Recognizing an RTX Toxin-Activating Acyltransferase with a Minibinder

A site that mixes aromatic side chains, charged groups and an exposed strand edge poses several chemical problems at once. A binder must cover the oily surface, accommodate the charges and replace the hydrogen bonds that water supplies. Here the site belongs to an RTX toxin-activating lysine-acyltransferase from Gammaproteobacteria, and the binder has 72 residues.

Target sequence: MNTIRVVCPSCFPDKDWSESEVLGSMVWLWHHDTLRQDATLPEIIGFLMPPIKLRQFILFYDSDRPIGYISWANFNATAESLYKKSHFNLLDNEQYWNCGDRTWIIDYFAPFGDYKKILNLSREMFPRSVVRFLKHKELQSKERTVFLYRGIDVSRAEMHSWDQKYPLGIE

Starting binder: QEPLTLQERLIEKNYKLMLARGDVEPSSSSSSSLSVEYFDGSEEDDNKLALAHIEQFGGNVSQEEVDALRRR

Folding the sequences together gives this model.
């Protein structure tokens, strides 16, 4: 049985970790997905370094092999409105990654197919969290779905109360 | 005409891959819409959520794994 190891400085603030090793592992994961291989170095750095510096990520290893990561932003209402309308360039400004209490998954990447395993572990590691994530079907259709999901200790009623406390504008 | 952002390019590329695999149907119209879905942790919901993440963030997952997540 392989043991899943994690690097999550927000969960384990006293455990040593390295920004460059985390970045290296995340870029190594990108290398295994042909859809991400045309990204330029500035794009890679701009997408990965803000959550790394803010400690807003979980990196998962199967022994010494990276298998995937999750990164998130904590939006205020203004940033959320921009992001849900697919104005993704807001993330070019590092300040928008942590400006409020509305947590959104920004990247959730597991090129070897461990998505369900990583989902289950993340819900256990953040058992009292409620998060949103944005899904597009096709860029031109602008058909989008916001998913809300929760850590294992959050009830369905608590999730809906959180949603009402931080209402997603419909505009 | 502005260049696509990284995220827009990923959305477009992943959609094309899934179309080629037969995993999604072509979009027939362009209209702005936003829906909200709530997941409560059932196995069906977890599978649907995992599929949604694959569709948004990574399409280089085997067809066998995608099919297994869709069965219910």

All structures and outcomes below are computed, and none has been confirmed by experiment. In the starting design, the binder's first helix lies against the target's Trp30, Phe47 and Leu139, its strand pairs with target residues 144 to 148, and its second helix covers Tyr108, Tyr115, Phe133 and Tyr149. Each step alters the running best, initially this design.

The Phe57Leu variant should bind the target about as well as the running best. The ring in the second helix packs against the target's Ile106, Asp107, Tyr108 and Phe133. Leucine gives up that packing but keeps the backbone hydrogen bond to the target's Arg36. The contacts do not explain why the loss costs so little, and Phe57 stays.

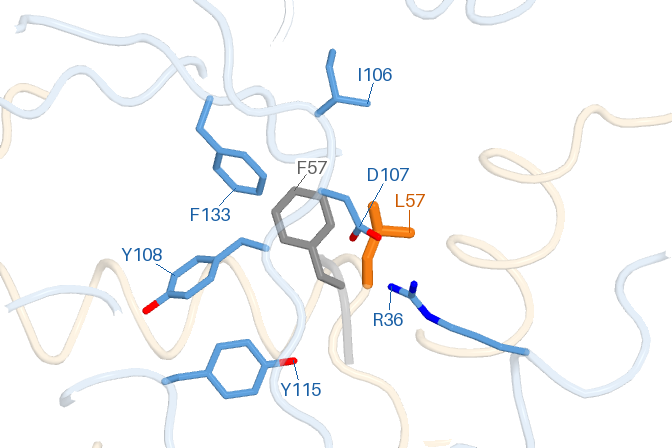
Phe57Leu near the target's Arg36, Ile106, Tyr108 and Phe133, with the old side chain gray, the new one orange and target residues blue. Here and below, any dashes link polar atoms that lie close in one sampled model; the text follows the consensus of the predictions, so the two can differ.

With Arg9His and Gln56His together, affinity probably sinks below the running best. In the first helix, Arg9 forms salt bridges with the target's Asp38 and Glu43, whereas histidine finds no steady partner. In the second, His56 keeps glutamine's contacts and adds a hydrogen bond to the backbone of the target's Leu134. Either swap, or their combination, could be responsible, and both are dropped.

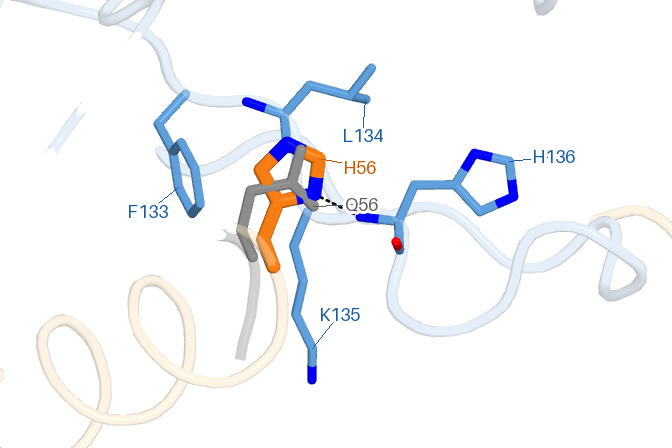
Gln56His beside the target's Phe133, Leu134, Lys135 and His136.

For Ser62Pro, the prediction is that binding goes up. Neither residue makes steady contact with the target from this loop. Nearby, the binder's Asn60 exchanges a hydrogen bond to the target's His32 for one to Asp33, and its Glu65 gains bonds to the backbone of the target's Asp114 and Tyr115. Proline restricts backbone rotation, so it may settle the loop and position these neighbors. Pro62 joins the running best.

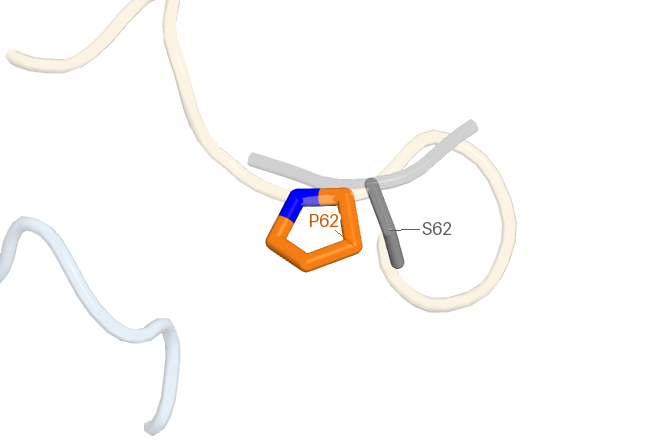
Ser62Pro, with no target residue close enough to be drawn.

Introducing Leu34Ser leaves predicted affinity essentially unchanged. Leucine on the binder's strand leans against the target's Arg144, which serine scarcely reaches. Strands pair through their backbones, which may explain why this side chain is dispensable. Leu34 is retained.

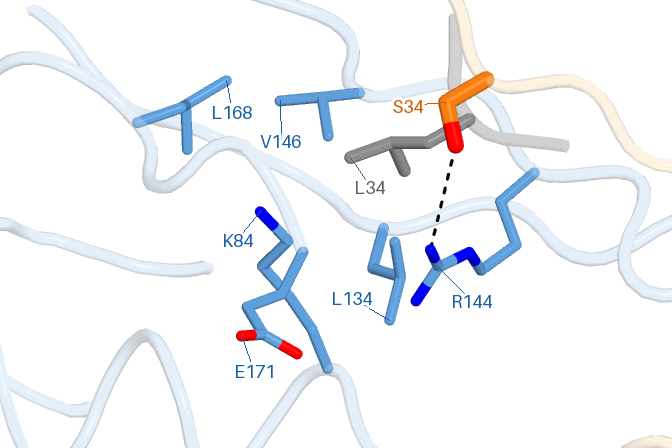
Leu34Ser near the target's Arg144 and Val146.

Swapped in together, Leu49Ile and Glu55Ile are not expected to alter binding appreciably. Both lie in the second helix. Isoleucine at 49 still meets the target's Leu119 and Tyr149 but misses Phe147, while isoleucine at 55 loses the salt bridge to the target's Lys135. The pair is tolerated but not adopted.

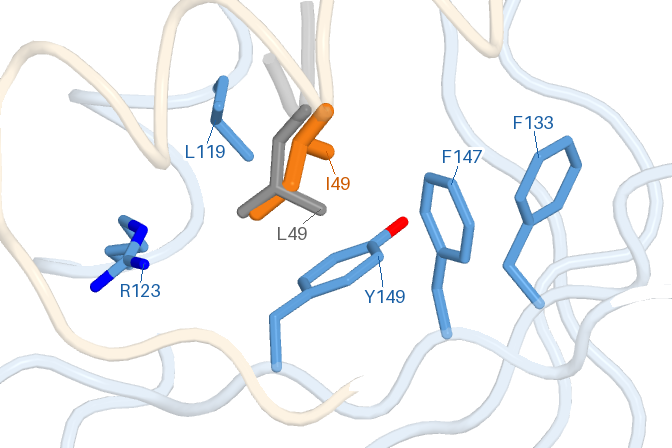
Leu49Ile among the target's Leu119, Phe133, Phe147 and Tyr149.

The variant with Glu37Met and Leu69Asp should bind less tightly than the running best. Met37 preserves the strand's backbone bonds and its packing on the target's Thr145 and Phe147. In the third helix, Leu69 rests against the target's Lys116, but aspartate makes no lasting contact despite its complementary charge. Lost nonpolar packing is a plausible cause, although the swaps are not separated. Neither is kept.

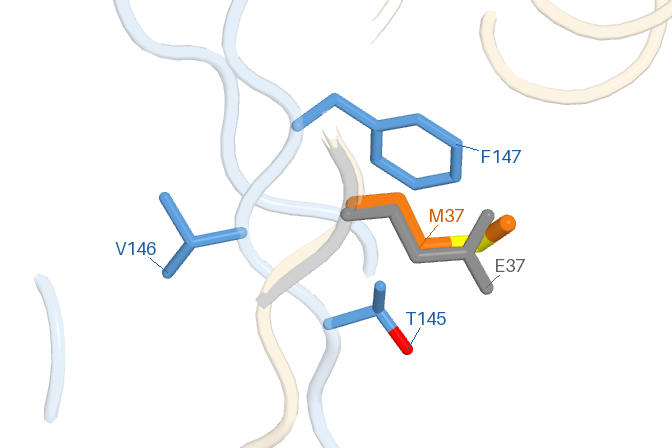
Glu37Met beside the target's Thr145, Val146 and Phe147.

With Asp40Gly, affinity probably stays level. Glycine in the loop after the strand keeps the backbone bond to the target's Arg150 and gives up the salt bridge to Arg156. The binder's Asp45 takes over that pairing, which may compensate. Asp40 remains.

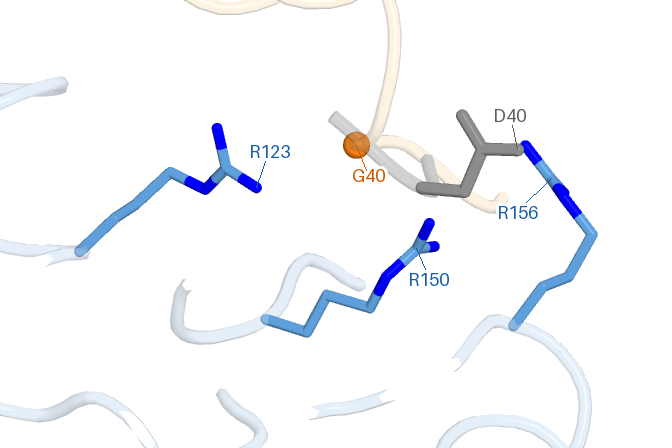
Asp40Gly near the target's Arg150 and Arg156.

For Ala52His, predicted binding is flat. Alanine in the second helix touches the target's Phe133 and Phe147. Histidine keeps Phe147, loses Phe133 and hydrogen-bonds to Lys135. There appears to be room for a larger polar group but no net reward, so Ala52 stays.

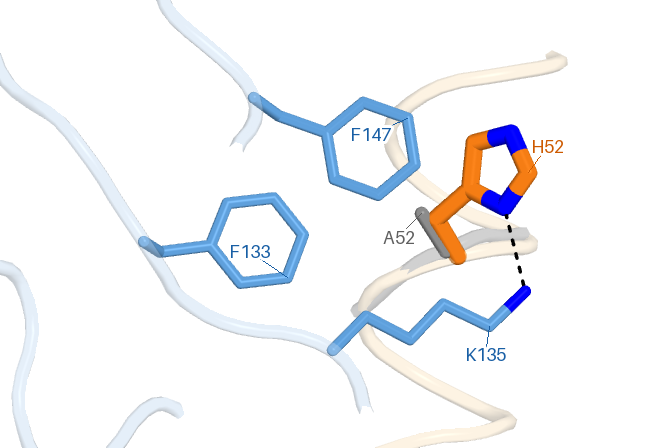
Ala52His beside the target's Phe133, Lys135 and Phe147.

Introducing Gln56His alone leaves computed affinity about where it was. Histidine again adds packing on the target's His136 and a bond to the backbone of Leu134, yet the extra contacts bring no clear advantage, and Gln56 stays. This suggests that the earlier paired loss involved Arg9His, although the binder has since acquired Pro62.

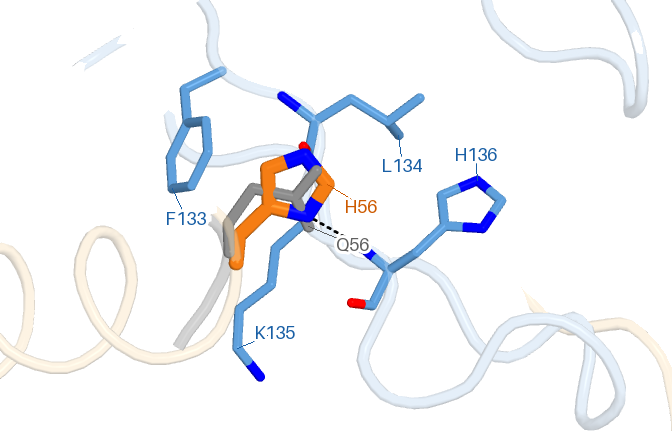
Gln56His against the target's Phe133, Leu134, Lys135 and His136.

Swapped into the running best, Leu49Met is predicted to impair binding. Methionine keeps the target's Leu119 and Tyr149 and trades Phe147 for Phe133. Losing Phe147 is an inadequate explanation, because the tolerated isoleucine variant loses it too. A compact, branched side chain may suit this hollow better than a long, flexible one. Leu49 is kept.

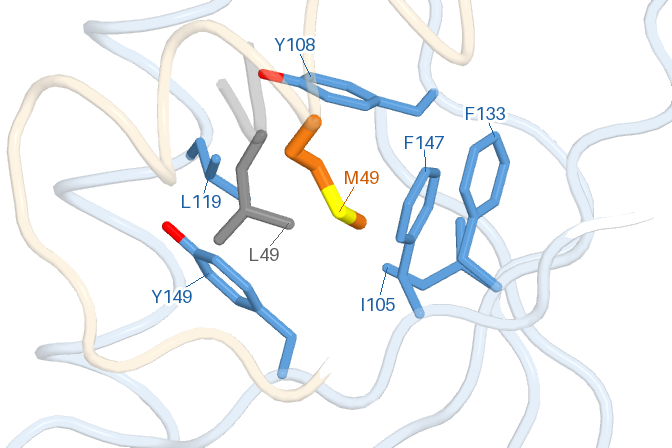
Leu49Met among the target's Leu119, Phe133, Phe147 and Tyr149.

The Glu25Pro variant should bind about as well as the running best. The backbone of this loop residue hydrogen-bonds to the target's Lys137, whereas proline only grazes the lysine. The bond seems expendable, and proline brings no benefit in this loop, so Glu25 stays.

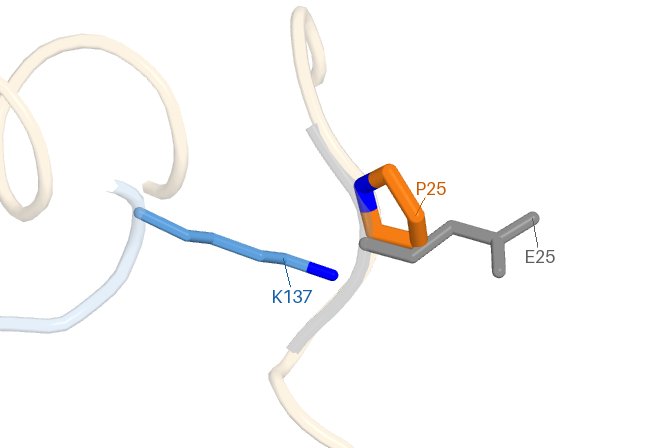
Glu25Pro next to the target's Lys137.

With Glu8Gln and Ile11Thr, affinity probably holds level. In the first helix, Gln8 keeps the target's Leu139, shifts from His87 to Phe88 and bonds to the backbone of Ser86. Thr11, branched like isoleucine, still packs on the target's His136 and Leu139. Similar shapes may be sufficient here, and neither swap is carried forward.

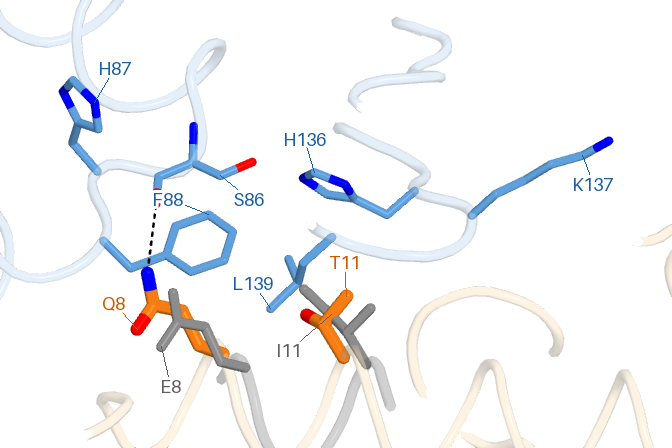
Glu8Gln and Ile11Thr near the target's Ser86, His87, Phe88, His136 and Leu139.

For Asp40Gln with Ile54Gly, the prediction is that binding goes down. Gln40 loses the salt bridge to the target's Arg156, but glycine at 40 has already done so without penalty. Suspicion therefore falls on Gly54, which gives up most of isoleucine's packing on the target's Tyr115 and may also loosen the second helix. That remains an inference, and both swaps are discarded.

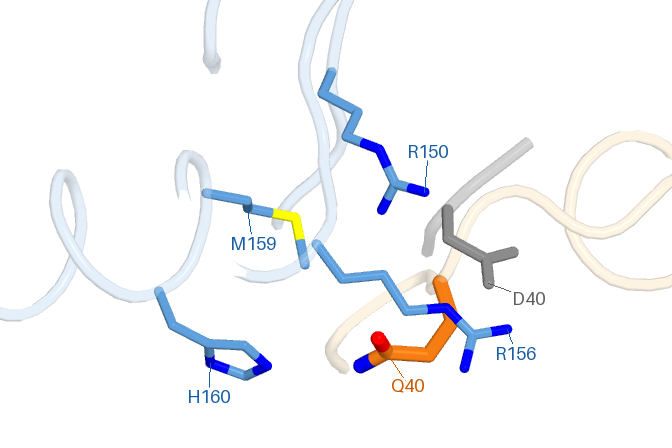
Asp40Gln near the target's Arg150 and Arg156.

Introducing Glu12Asp and Asp46Glu increases predicted affinity. Asp12 in the first helix just brushes the target's Leu139, where glutamate has no steady contact. In the second helix, the longer Glu46 moves its salt bridge from the target's Arg123 to Lys116. The binder's Phe39 meanwhile leaves the target's Phe147 to pack on Arg123 and Tyr149. Both swaps conserve charge, so reach and local fit probably matter, but neither can take sole credit. Both enter the running best.

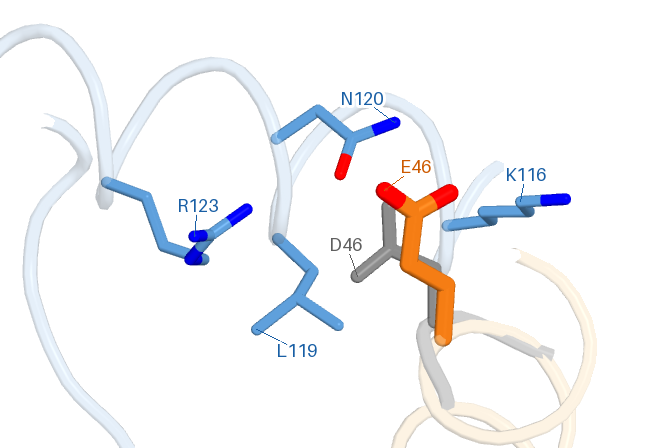
Asp46Glu near the target's Lys116, Leu119 and Arg123.

Swapped into this design, Leu34Val is expected to make little difference to binding. The shorter valine draws back from the target's Arg144 and Val146, both of which leucine now contacts. As with serine, the strand seems not to depend on this side chain. Leu34 stays.

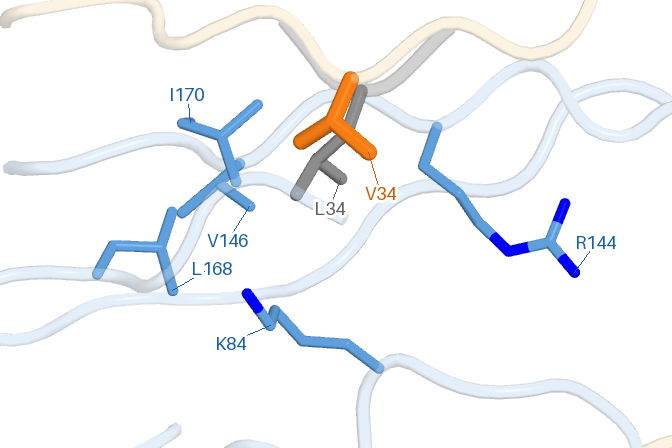
Leu34Val near the target's Arg144 and Val146.

The Arg9Glu variant should bind roughly as well as the running best. It removes the salt bridges to the target's Asp38 and Glu43 and puts a like charge near Glu43. Water may screen these charges. Since even charge reversal is tolerated, broken salt bridges are a poor explanation for the earlier loss with Arg9His and Gln56His. Arg9 is retained.

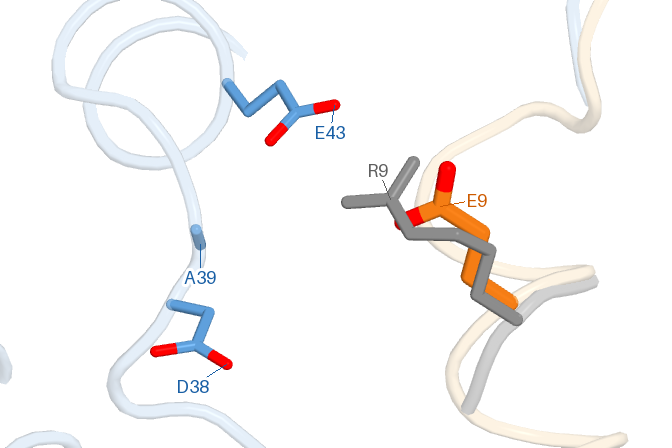
Arg9Glu near the target's Asp38 and Glu43.

With His53Phe, affinity probably rises above the running best. Both rings pack from the second helix against the target's Tyr108, Tyr115, Phe133 and Tyr149, and phenylalanine forfeits histidine's hydrogen bond to Tyr149. Burying a polar ring means stripping away its water, so a nonpolar ring plausibly suits this aromatic pocket better, even without the bond. Phe53 is adopted.

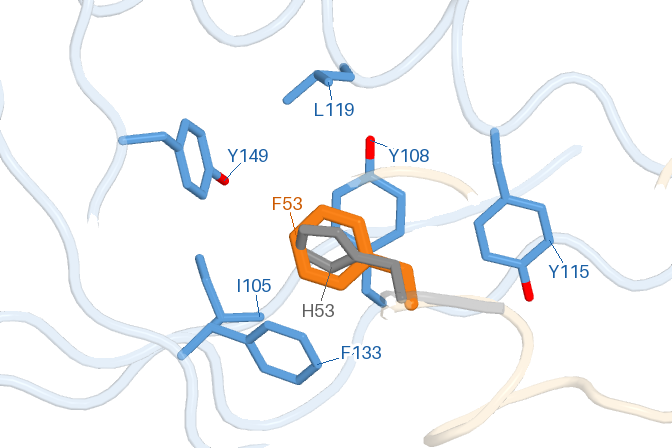
His53Phe among the target's Tyr108, Tyr115, Phe133 and Tyr149.

For Leu6Lys, predicted binding is down. Leucine in the first helix packs on the target's Trp30, Glu43 and Phe47. Lysine loses Trp30, although it touches Gly46 and forms a salt bridge with Asp92. The new ion pair apparently cannot repay the cost of putting a charged side chain on this oily patch. Leu6 stays.

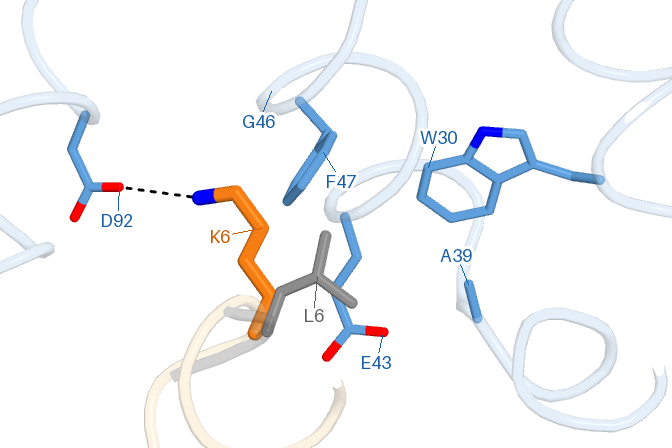
Leu6Lys near the target's Trp30, Glu43, Phe47 and Asp92.

The best design overall carries Glu12Asp, Asp46Glu, His53Phe and Ser62Pro. It is predicted to bind far better than the starting design, and its interface is modelled with confidence.

Final binder: QEPLTLQERLIDKNYKLMLARGDVEPSSSSSSSLSVEYFDGSEEDENKLALAFIEQFGGNVPQEEVDALRRR

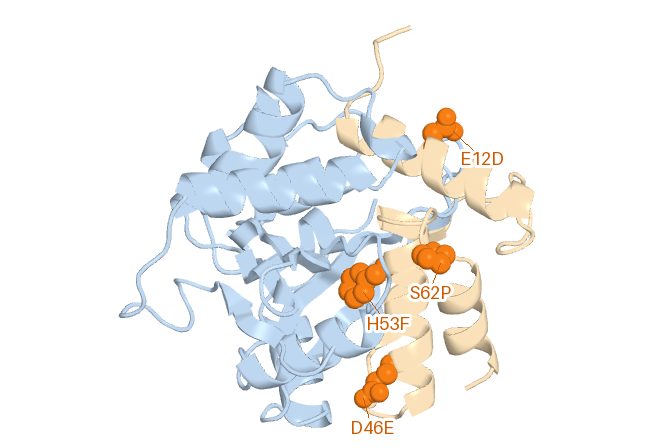
The final complex, with the target pale blue, the binder pale orange and side chains that differ from the start as orange spheres.

The predictions favor a binder with well-fitted nonpolar side chains on the target's aromatic patches: phenylalanine at binder position 53, leucine at 6, and leucine or perhaps isoleucine at 49. Paired swaps suggest, less firmly, keeping Ile54 against the target's Tyr115 and Leu69 against its Lys116. The binder's strand pairs with the target through its backbone throughout, with latitude for the side chain at 34. Proline is favored at binder position 62, as is the combination of Asp12 and Glu46.

The salt bridges from binder positions 9 and 40 appear negotiable, and extra hydrogen bonds from 52 or 56 bring no predicted gain. The predictions argue against lysine at 6 and methionine at 49 and, more tentatively, against glycine at 54 or aspartate at 69.